# Nanobody design against a bacterial DUF3127 domain-containing protein

Target: MEFSGKIIAVLSPKSGVGKATGNEWKAQEYVIESHEQYPKRMCFEVFGGDKIQQFNIQLNEEITVSFDIDARQWQDRWFNSIRAWKVERETTGGLSSPATNVTYTSTPQPSPTNTPEFTQGDANDDLPF

Starting nanobody (both chains are numbered sequentially): DVQLVESGGGLVQAGGSLRLSCAASGFKYDPPVEYWGRQAPGKGREWVSGIELIGELIAYASSVKGRFTISRDNAKNTLYLQMNNLKPEDTALYYCVKSDDPRRLLRQTVSEDDYWGQGTQVTVSS

Structure prediction before any mutation:
Amino acid sequence: MEFSGKIIAVLSPKSGVGKATGNEWKAQEYVIESHEQYPKRMCFEVFGGDKIQQFNIQLNEEITVSFDIDARQWQDRWFNSIRAWKVERETTGGLSSPATNVTYTSTPQPSPTNTPEFTQGDANDDLPF
Amino acid sequence: DVQLVESGGGLVQAGGSLRLSCAASGFKYDPPVEYWGRQAPGKGREWVSGIELIGELIAYASSVKGRFTISRDNAKNTLYLQMNNLKPEDTALYYCVKSDDPRRLLRQTVSEDDYWGQGTQVTVSS
């Protein structure tokens, strides 16, 4: 599952110990807001110090979060979790001056020898991550 | 009908130890997070240490890490806080708290919406 938008909150990272393993755990929560007409917000977690550092999510970043939704039972109740496993960043050169044909950023490039070009943009780089 | 009863507080010298206990009754379903909060004179309530029971996760506030040990006796439904190497700044009213929000442990903050005991006083003399 994927959610794209702007990071509007970066909560404090937290750590503790696993009772069964004795090993340290680390987690951090974030809120991302979609760009739809009626924006949605998702609070999600990154679990693991290595992933927190690797993803390096910053306030106001425009990212796409890949996440899992899972539920755990406690006695007679069920609790959802939303955990990120991948973060992708868009190329930020999108809305440069309209004076240029900013057609370089957005599309798979068909290269039809005899077909009119419909694709805008020639910069097809995926976000680094 | 829910009751949380703390015990084990008292007056102790700096460097000393105390063990707090919390007995719980009246819960139809046990809350998935249990924690200790404290309130020093003239200050707000602060989170001290907690257990999240679903994933068996434990966390400590940085001010008590390495000195305090949280534990639970599942058979007795009793929460404990072993406090070692006590300092005067540990002087506070200590509360047993239970929360229906499993994310309380990740946030490591108190909530007024949780279930609170009346507290047990811990006083550490210098």
């Amino acid at each position: 599952m994927e959610f794209s938008g702007k990071i509007i909150a970066v909560l404090s990272p937290k750590s503790g110990v696993g009772k069964a393993t004795g090993n340290e755990w680390k987690a951090q929560e974030y809120v991302i807001e979609s760009h739809e007409q009626y924006p949605k917000r998702m609070c999600f977690e990154v679990f693991g110090g290595d992933k927190i550092q690797q993803f390096n999510i910053q306030l106001n970043e425009e990212i796409t979060v890949s996440f899992d939704i899972d539920a755990r039972q406690w006695q007679d109740r069920w609790f959802n979790s939303i955990r990120a496993w991948k973060v992708e960043r868009e190329t930020t050169g999108g809305l440069s001056s309209p004076a240029t044909n900013v057609t370089y950023t957005s599309t798979p490039q068909p290269s039809p020898t005899n077909t009119p070009e419909f694709t805008q943009g020639d910069a097809n780089d995926d976000l680094p991550f | 009908d829910v009751q949380l009863v703390e015990s084990g507080g008292g007056l102790v010298q700096a460097g000393g130890s105390l063990r707090l206990s919390c007995a719980a009754s009246g819960f139809k379903y046990d809350p998935p997070v249990e924690y200790w909060g404290r309130q020093a004179p003239g200050k707000g309530r602060e989170w001290v240490s907690g257990i999240e029971l679903i994933g068996e996760l434990i966390a400590y506030a940085s001010s008590v890490k390495g000195r305090f040990t949280i534990s639970r006796d599942n058979a007795k439904n009793t929460l404990y806080l072993q406090m070692n190497n006590l300092k005067p700044e540990d002087t506070a009213l200590y509360y047993c708290v239970k929360s229906d929000d499993p994310r309380r442990l990740l946030r490591q903050t108190v909530s007024e919406d949780d279930y609170w005991g009346q507290g047990t006083q811990v006083t550490v003399s210098s």

All structures and binding effects here are computed predictions, not measurements.

## 1. Asp30Tyr and Gln108Arg

For Asp30Tyr with Gln108Arg, the call was that predicted binding went down. In CDR1, Asp30 had hydrogen-bonded to target Trp74, Gln75 and Arg77. In CDR3, Gln108 had rested against target Lys14 and hydrogen-bonded to the Ser15 backbone. The variant could not be placed reliably, and either larger side chain might have been responsible.

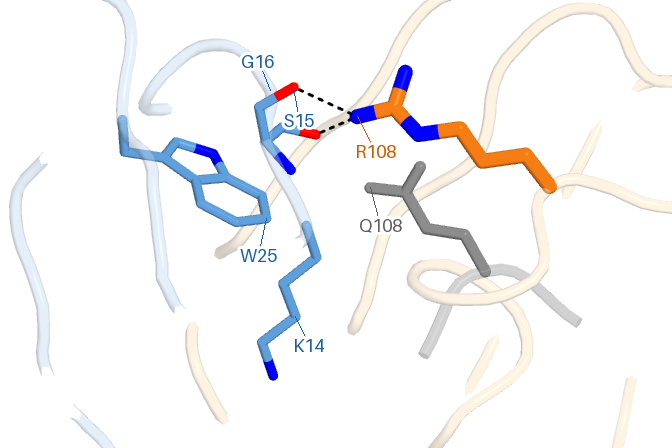
Gln108Arg beside target Lys14, Ser15 and Trp25, with the old side chain gray, the new one orange and target residues blue. Here and below, any dashes link polar atoms that lie close in one sampled model; the text follows the consensus of the predictions, so the two can differ.

## 2. Ile58Leu and Leu106Arg

I'd call Ile58Leu with Leu106Arg a predicted winner for binding. In CDR3, Leu106 had only grazed the target, whereas arginine formed a salt bridge with target Glu45, despite approaching the like-charged Arg83. In CDR2, Leu58 kept its backbone hydrogen bonds to target Val17 and Trp25. The new charge pair plausibly helped, though neither substitution was tested alone. Both entered the working design.

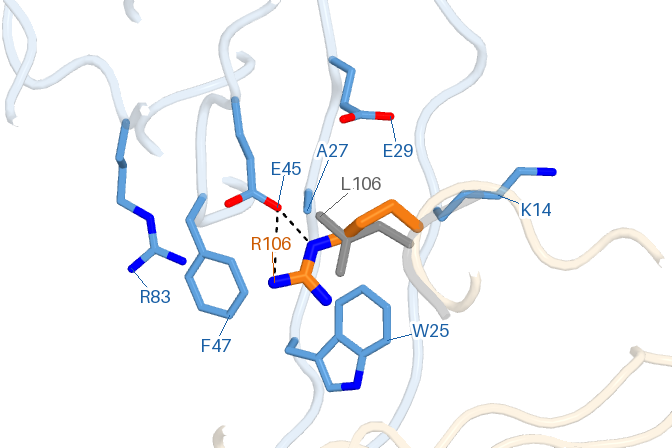
Leu106Arg with target Glu29, Glu45 and Arg83.

## 3. Gln108Glu

When introduced, Gln108Glu sharply impaired predicted binding. No reliable complex emerged, although an acid beside target Lys14 might have seemed attractive. Glutamine can donate a hydrogen bond to a backbone carbonyl such as that of target Ser15, and glutamate cannot. Since arginine had also featured in a losing design, the site may have preferred a neutral amide.

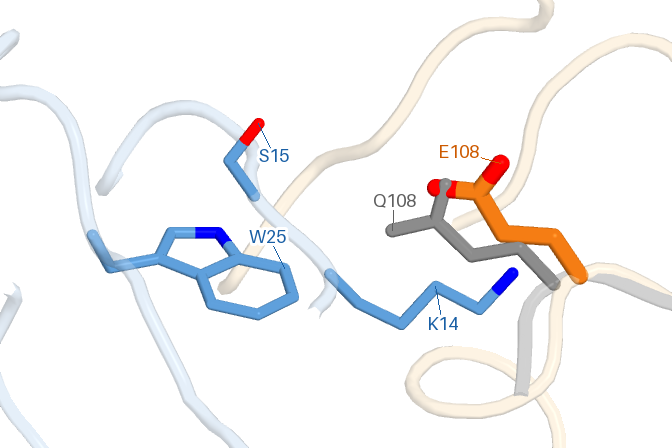
Gln108Glu near target Lys14, Ser15 and Trp25.

## 4. Pro102Trp and Ser111Thr

Per the model, Pro102Trp with Ser111Thr moved binding upward. In CDR3, Pro102 had leaned on target Phe79. Tryptophan kept that contact, reached Ser81 and hydrogen-bonded to the Asn80 backbone. Binder position 111 made no lasting contact either way, so the broad indole ring was the likelier contributor. Both substitutions were carried forward.

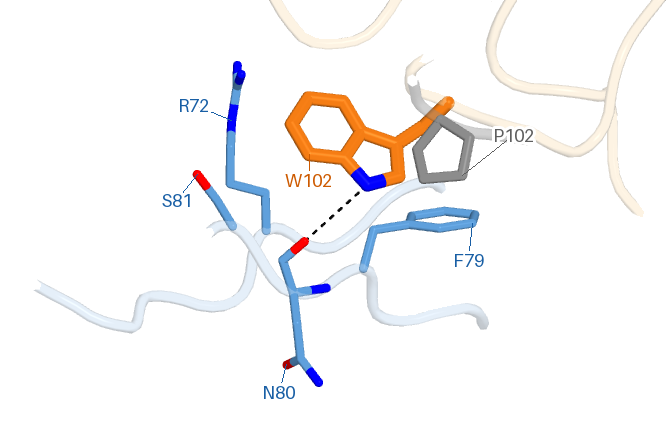
Pro102Trp with target Phe79, Asn80 and Ser81.

## 5. Pro32Phe and Arg103Gly

The call for Pro32Phe with Arg103Gly was a steep fall in predicted binding. Pro32 in CDR1 had nestled against target Trp74 and Phe79, while Arg103 in CDR3 had formed salt bridges with target Glu29 and Glu45. The binding arrangement became uncertain, perhaps through crowding by phenylalanine, loss of the positive charge, or both.

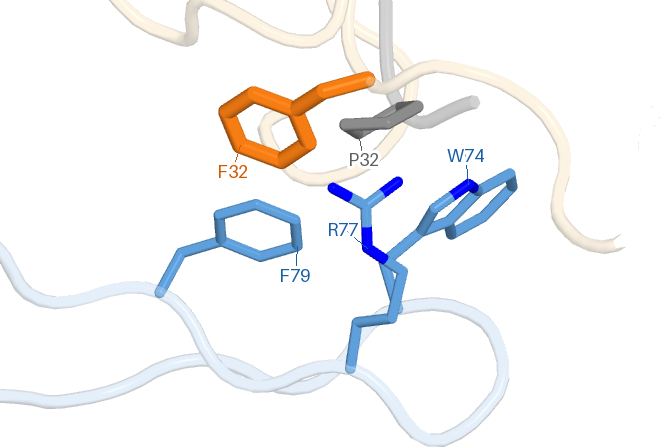
Pro32Phe near target Trp74, Arg77 and Phe79.

## 6. Asp30Glu and Asp100Gly

I'd call Asp30Glu with Asp100Gly a predicted loser. The longer Glu30 lost the hydrogen bonds to target Trp74 and Gln75, and glycine removed the salt bridge from CDR3 to target Arg77. The binder shifted, so that its Phe27 and Pro31 met target Trp74 while Leu53 and Ile54 left it. The aspartates may together have held the original alignment.

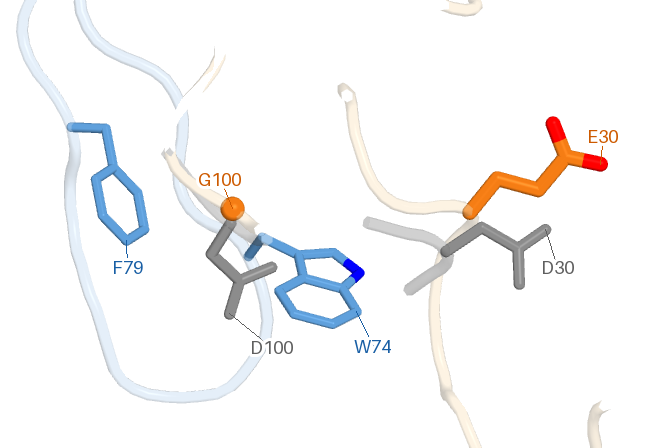
Asp30Glu and Asp100Gly near target Trp74 and Phe79, with the old binder overlaid on the new pose.

## 7. Leu105Phe

On its own, Leu105Phe severely impaired predicted binding. Leu105 in CDR3 had lain against target Trp25, and its replacement left no trustworthy pose. Although aromatic rings often pair well, this space probably suited the smaller, more flexible leucine.

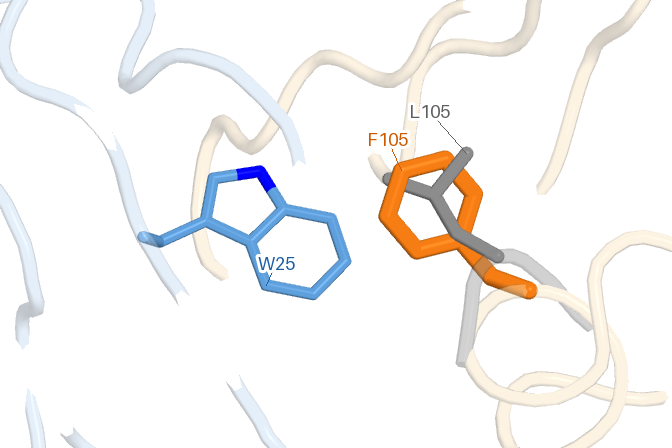
Leu105Phe beside target Trp25.

## 8. Asp30Glu and Arg103Tyr

Per the model, Asp30Glu with Arg103Tyr sent binding far downward. Tyrosine could not replace arginine's charge pairing with target Glu29 and Glu45, and the complex was not reliably placed. Glu30 had already appeared in a losing design, so the damage could not be assigned to binder position 103 alone.

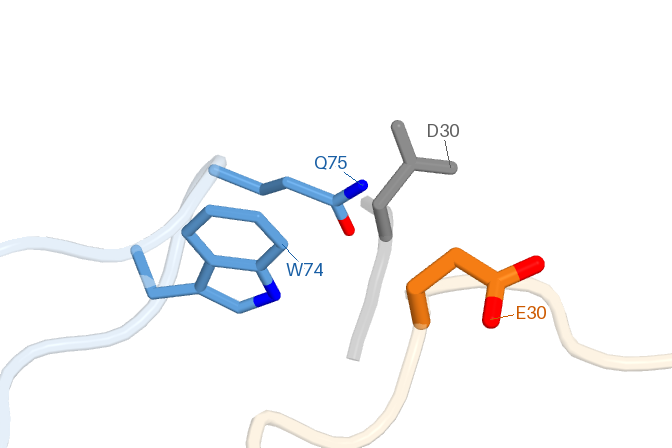
Asp30Glu near target Trp74 and Gln75.

## 9. Gly55Glu

For Gly55Glu, the call was that predicted binding went up. Glycine in CDR2 had only brushed target Arg72, but glutamate formed salt bridges with Arg72 and Arg83. An acid plausibly complemented this positive patch, and binder Arg106 no longer sat close to Arg72. Glu55 joined the working design.

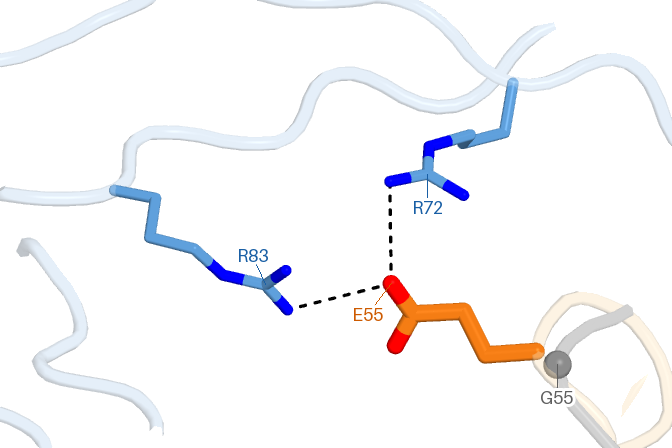
Gly55Glu with target Arg72 and Arg83.

## 10. Pro32Val and Trp102Leu

I'd call Pro32Val with Trp102Leu a heavy predicted loser. Val32 still touched target Trp74 and Phe79, while Leu102 kept Phe79 but lost Ser81. Binder Arg106 also lost its packing against target Glu29. Reduced coverage at position 102 may have mattered, as may the loss of proline's rigidity.

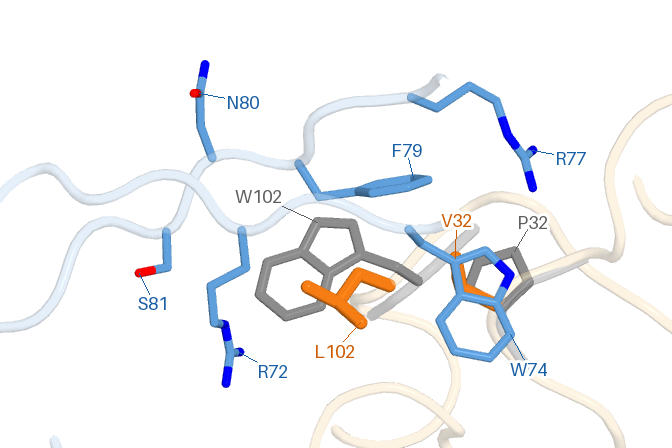
Pro32Val and Trp102Leu near target Trp74, Phe79 and Ser81.

## 11. Glu52Asn and Leu58Ala

Introduced together, Glu52Asn and Leu58Ala improved predicted binding. By now, position 52 in CDR2 had no lasting target contact, and asparagine added none. Ala58 preserved leucine's contacts with target Val17, Lys19 and Trp25, suggesting that its backbone mattered more than its bulk.

Elsewhere, binder Ile51 and framework Ile70 reached target Lys19, and Ile54 gained a backbone hydrogen bond with target Arg72. However, Glu55 lost its salt bridges and Pro32 left target Phe79, so the contacts did not clearly explain the gain. Both substitutions were kept.

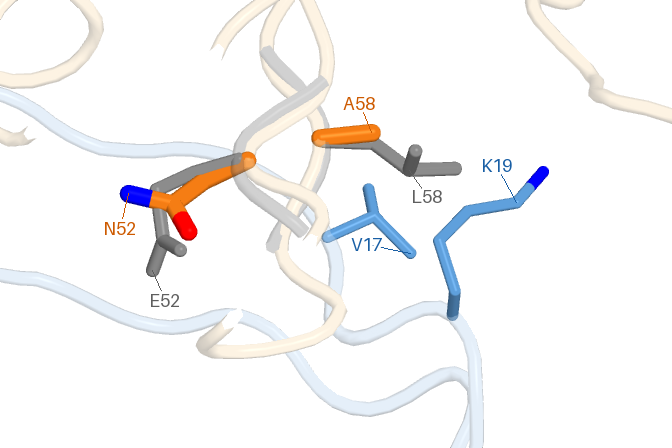
Leu58Ala and Glu52Asn, with target Val17 and Lys19.

## 12. Pro32Lys

Per the model, Pro32Lys drove binding steeply downward. Proline had rested on target Trp74, and lysine gave no dependable complex. Together with the phenylalanine and valine designs, this suggested that the compact, rigid proline ring helped shape CDR1.

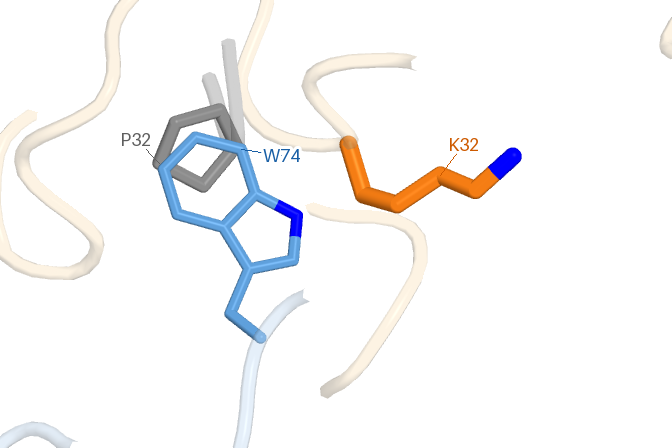
Pro32Lys beside target Trp74.

## 13. Leu53His and Arg107Ser

The call for Leu53His with Arg107Ser was much weaker predicted binding. Leu53 in CDR2 had given target Trp74 a hydrophobic partner. Arg107 in CDR3 had formed a salt bridge with target Glu29 and lain against Phe129. Histidine was more polar and serine much shorter, and either could have left the pose unresolved.

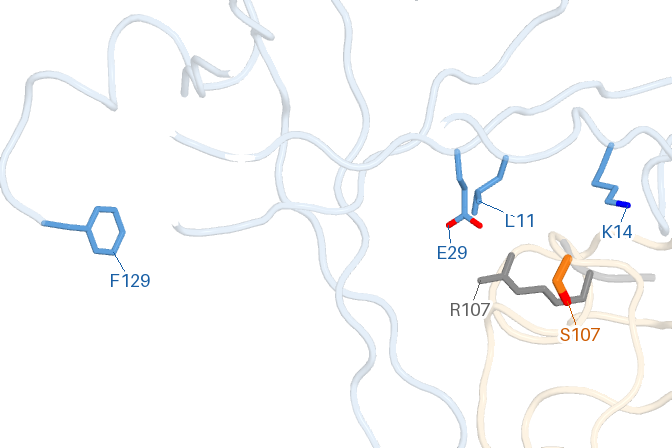
Arg107Ser near target Lys14, Glu29 and Phe129.

## 14. Arg107Thr

I'd call Arg107Thr a predicted loser for binding. Threonine made a backbone hydrogen bond with target Lys14 but gave up Glu29 and Phe129. This single substitution suggested that arginine's charge and reach were worth more than the new bond.

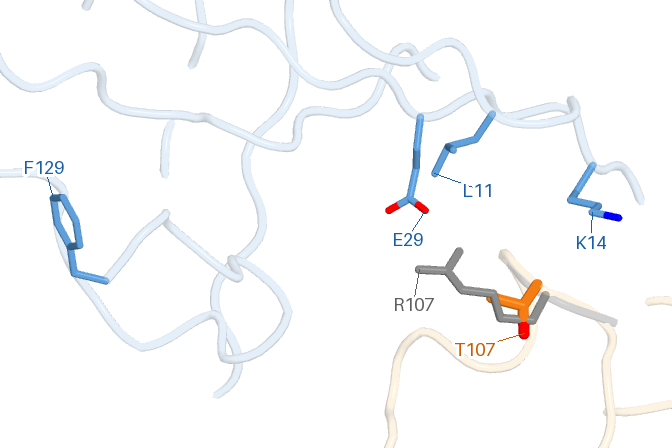
Arg107Thr among target Lys14, Glu29 and Phe129.

## 15. Ile51Arg and Arg107Ser

When introduced, Ile51Arg with Arg107Ser greatly impaired predicted binding. Arg51 in CDR2 still touched target Lys19, now bringing like charges together. Ser107 lost target Glu29 and Phe129, and neighboring Gln108 lost its bond to the target's Ser15 backbone. Both substitutions may have contributed.

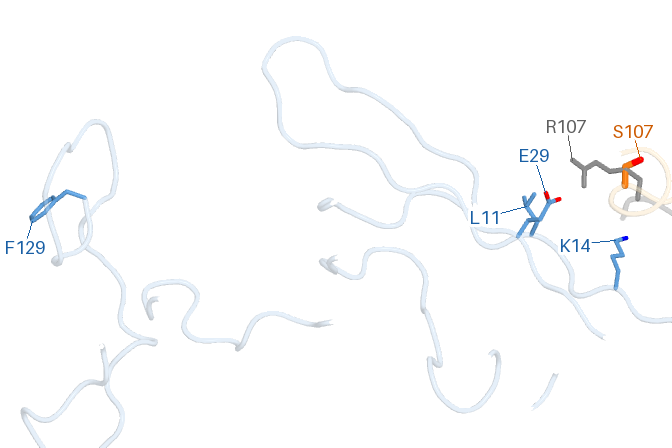
Arg107Ser with target Leu11, Lys14, Glu29 and Phe129.

## 16. Ala59Pro

Per the model, Ala59Pro moved binding far downward. Alanine in CDR2 had only skimmed target Ser15, Gly16 and Trp25, yet proline left no credible pose. Its constrained backbone may have distorted the adjacent stretch, where binder Ala58 paired with target Val17.

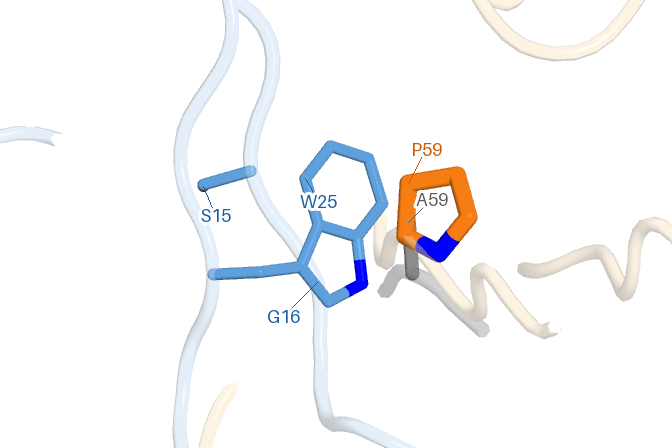
Ala59Pro near target Ser15, Gly16 and Trp25.

## 17. Glu55Phe and Arg107Tyr

The call for Glu55Phe with Arg107Tyr was a large drop in predicted binding. The complex could not be placed with confidence. Aromatic rings replaced an acid lying loosely near target Arg72 and Arg83 and the arginine paired with target Glu29. Lost charge complementarity was a plausible cause, though the two effects could not be separated.

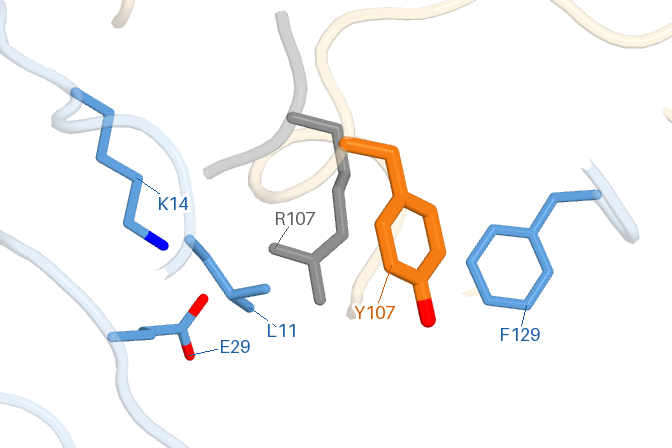
Arg107Tyr near target Lys14, Glu29 and Phe129.

## The best design and what the target wants

Design 11 was the best overall, with a confidently modeled interface and far better predicted binding than the start. It carried Glu52Asn, Gly55Glu, Ile58Ala, Pro102Trp, Leu106Arg and Ser111Thr.

Final sequence: DVQLVESGGGLVQAGGSLRLSCAASGFKYDPPVEYWGRQAPGKGREWVSGINLIEELAAYASSVKGRFTISRDNAKNTLYLQMNNLKPEDTALYYCVKSDDWRRLRRQTVTEDDYWGQGTQVTVSS

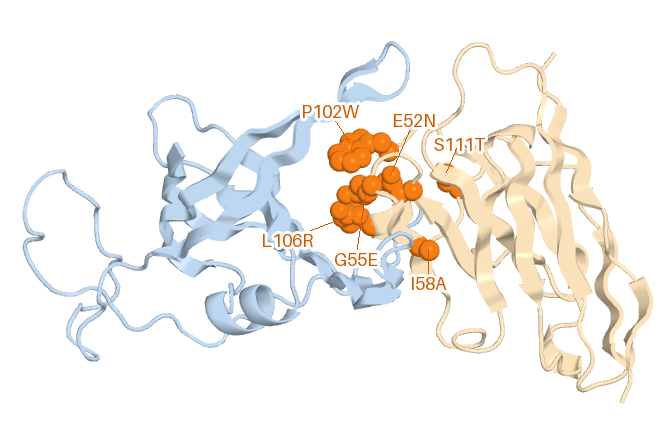
The final complex, with the target pale blue, the binder pale orange and side chains differing from the start as orange spheres.

The predictions favored arginines at binder positions 103, 106 and 107, facing target Glu29 and Glu45. They favored acids toward the target's arginines: Asp100 at Arg77, and Glu55 near Arg72 and Arg83, although Glu55's salt bridges did not persist.

The target's aromatic residues were best met by closely fitted hydrophobic groups: binder Pro32, Leu53 and Ile54 at Trp74, Trp102 at Phe79, and Leu57 and Leu105 at Trp25. Binder Glu56 and Ala58 paired backbone to backbone with target Lys19 and Val17, and a small side chain sufficed at 58. Binder Asp30 and Gln108 supplied hydrogen bonds near target Gln75 and Ser15, respectively.

The clearest things to avoid, each predicted to weaken binding on its own, were lysine at binder position 32, proline at 59, phenylalanine at 105, threonine at 107 and glutamate at 108. Support for keeping Asp30, Leu53, Asp100 and Arg103 was less direct, because they were only changed in pairs.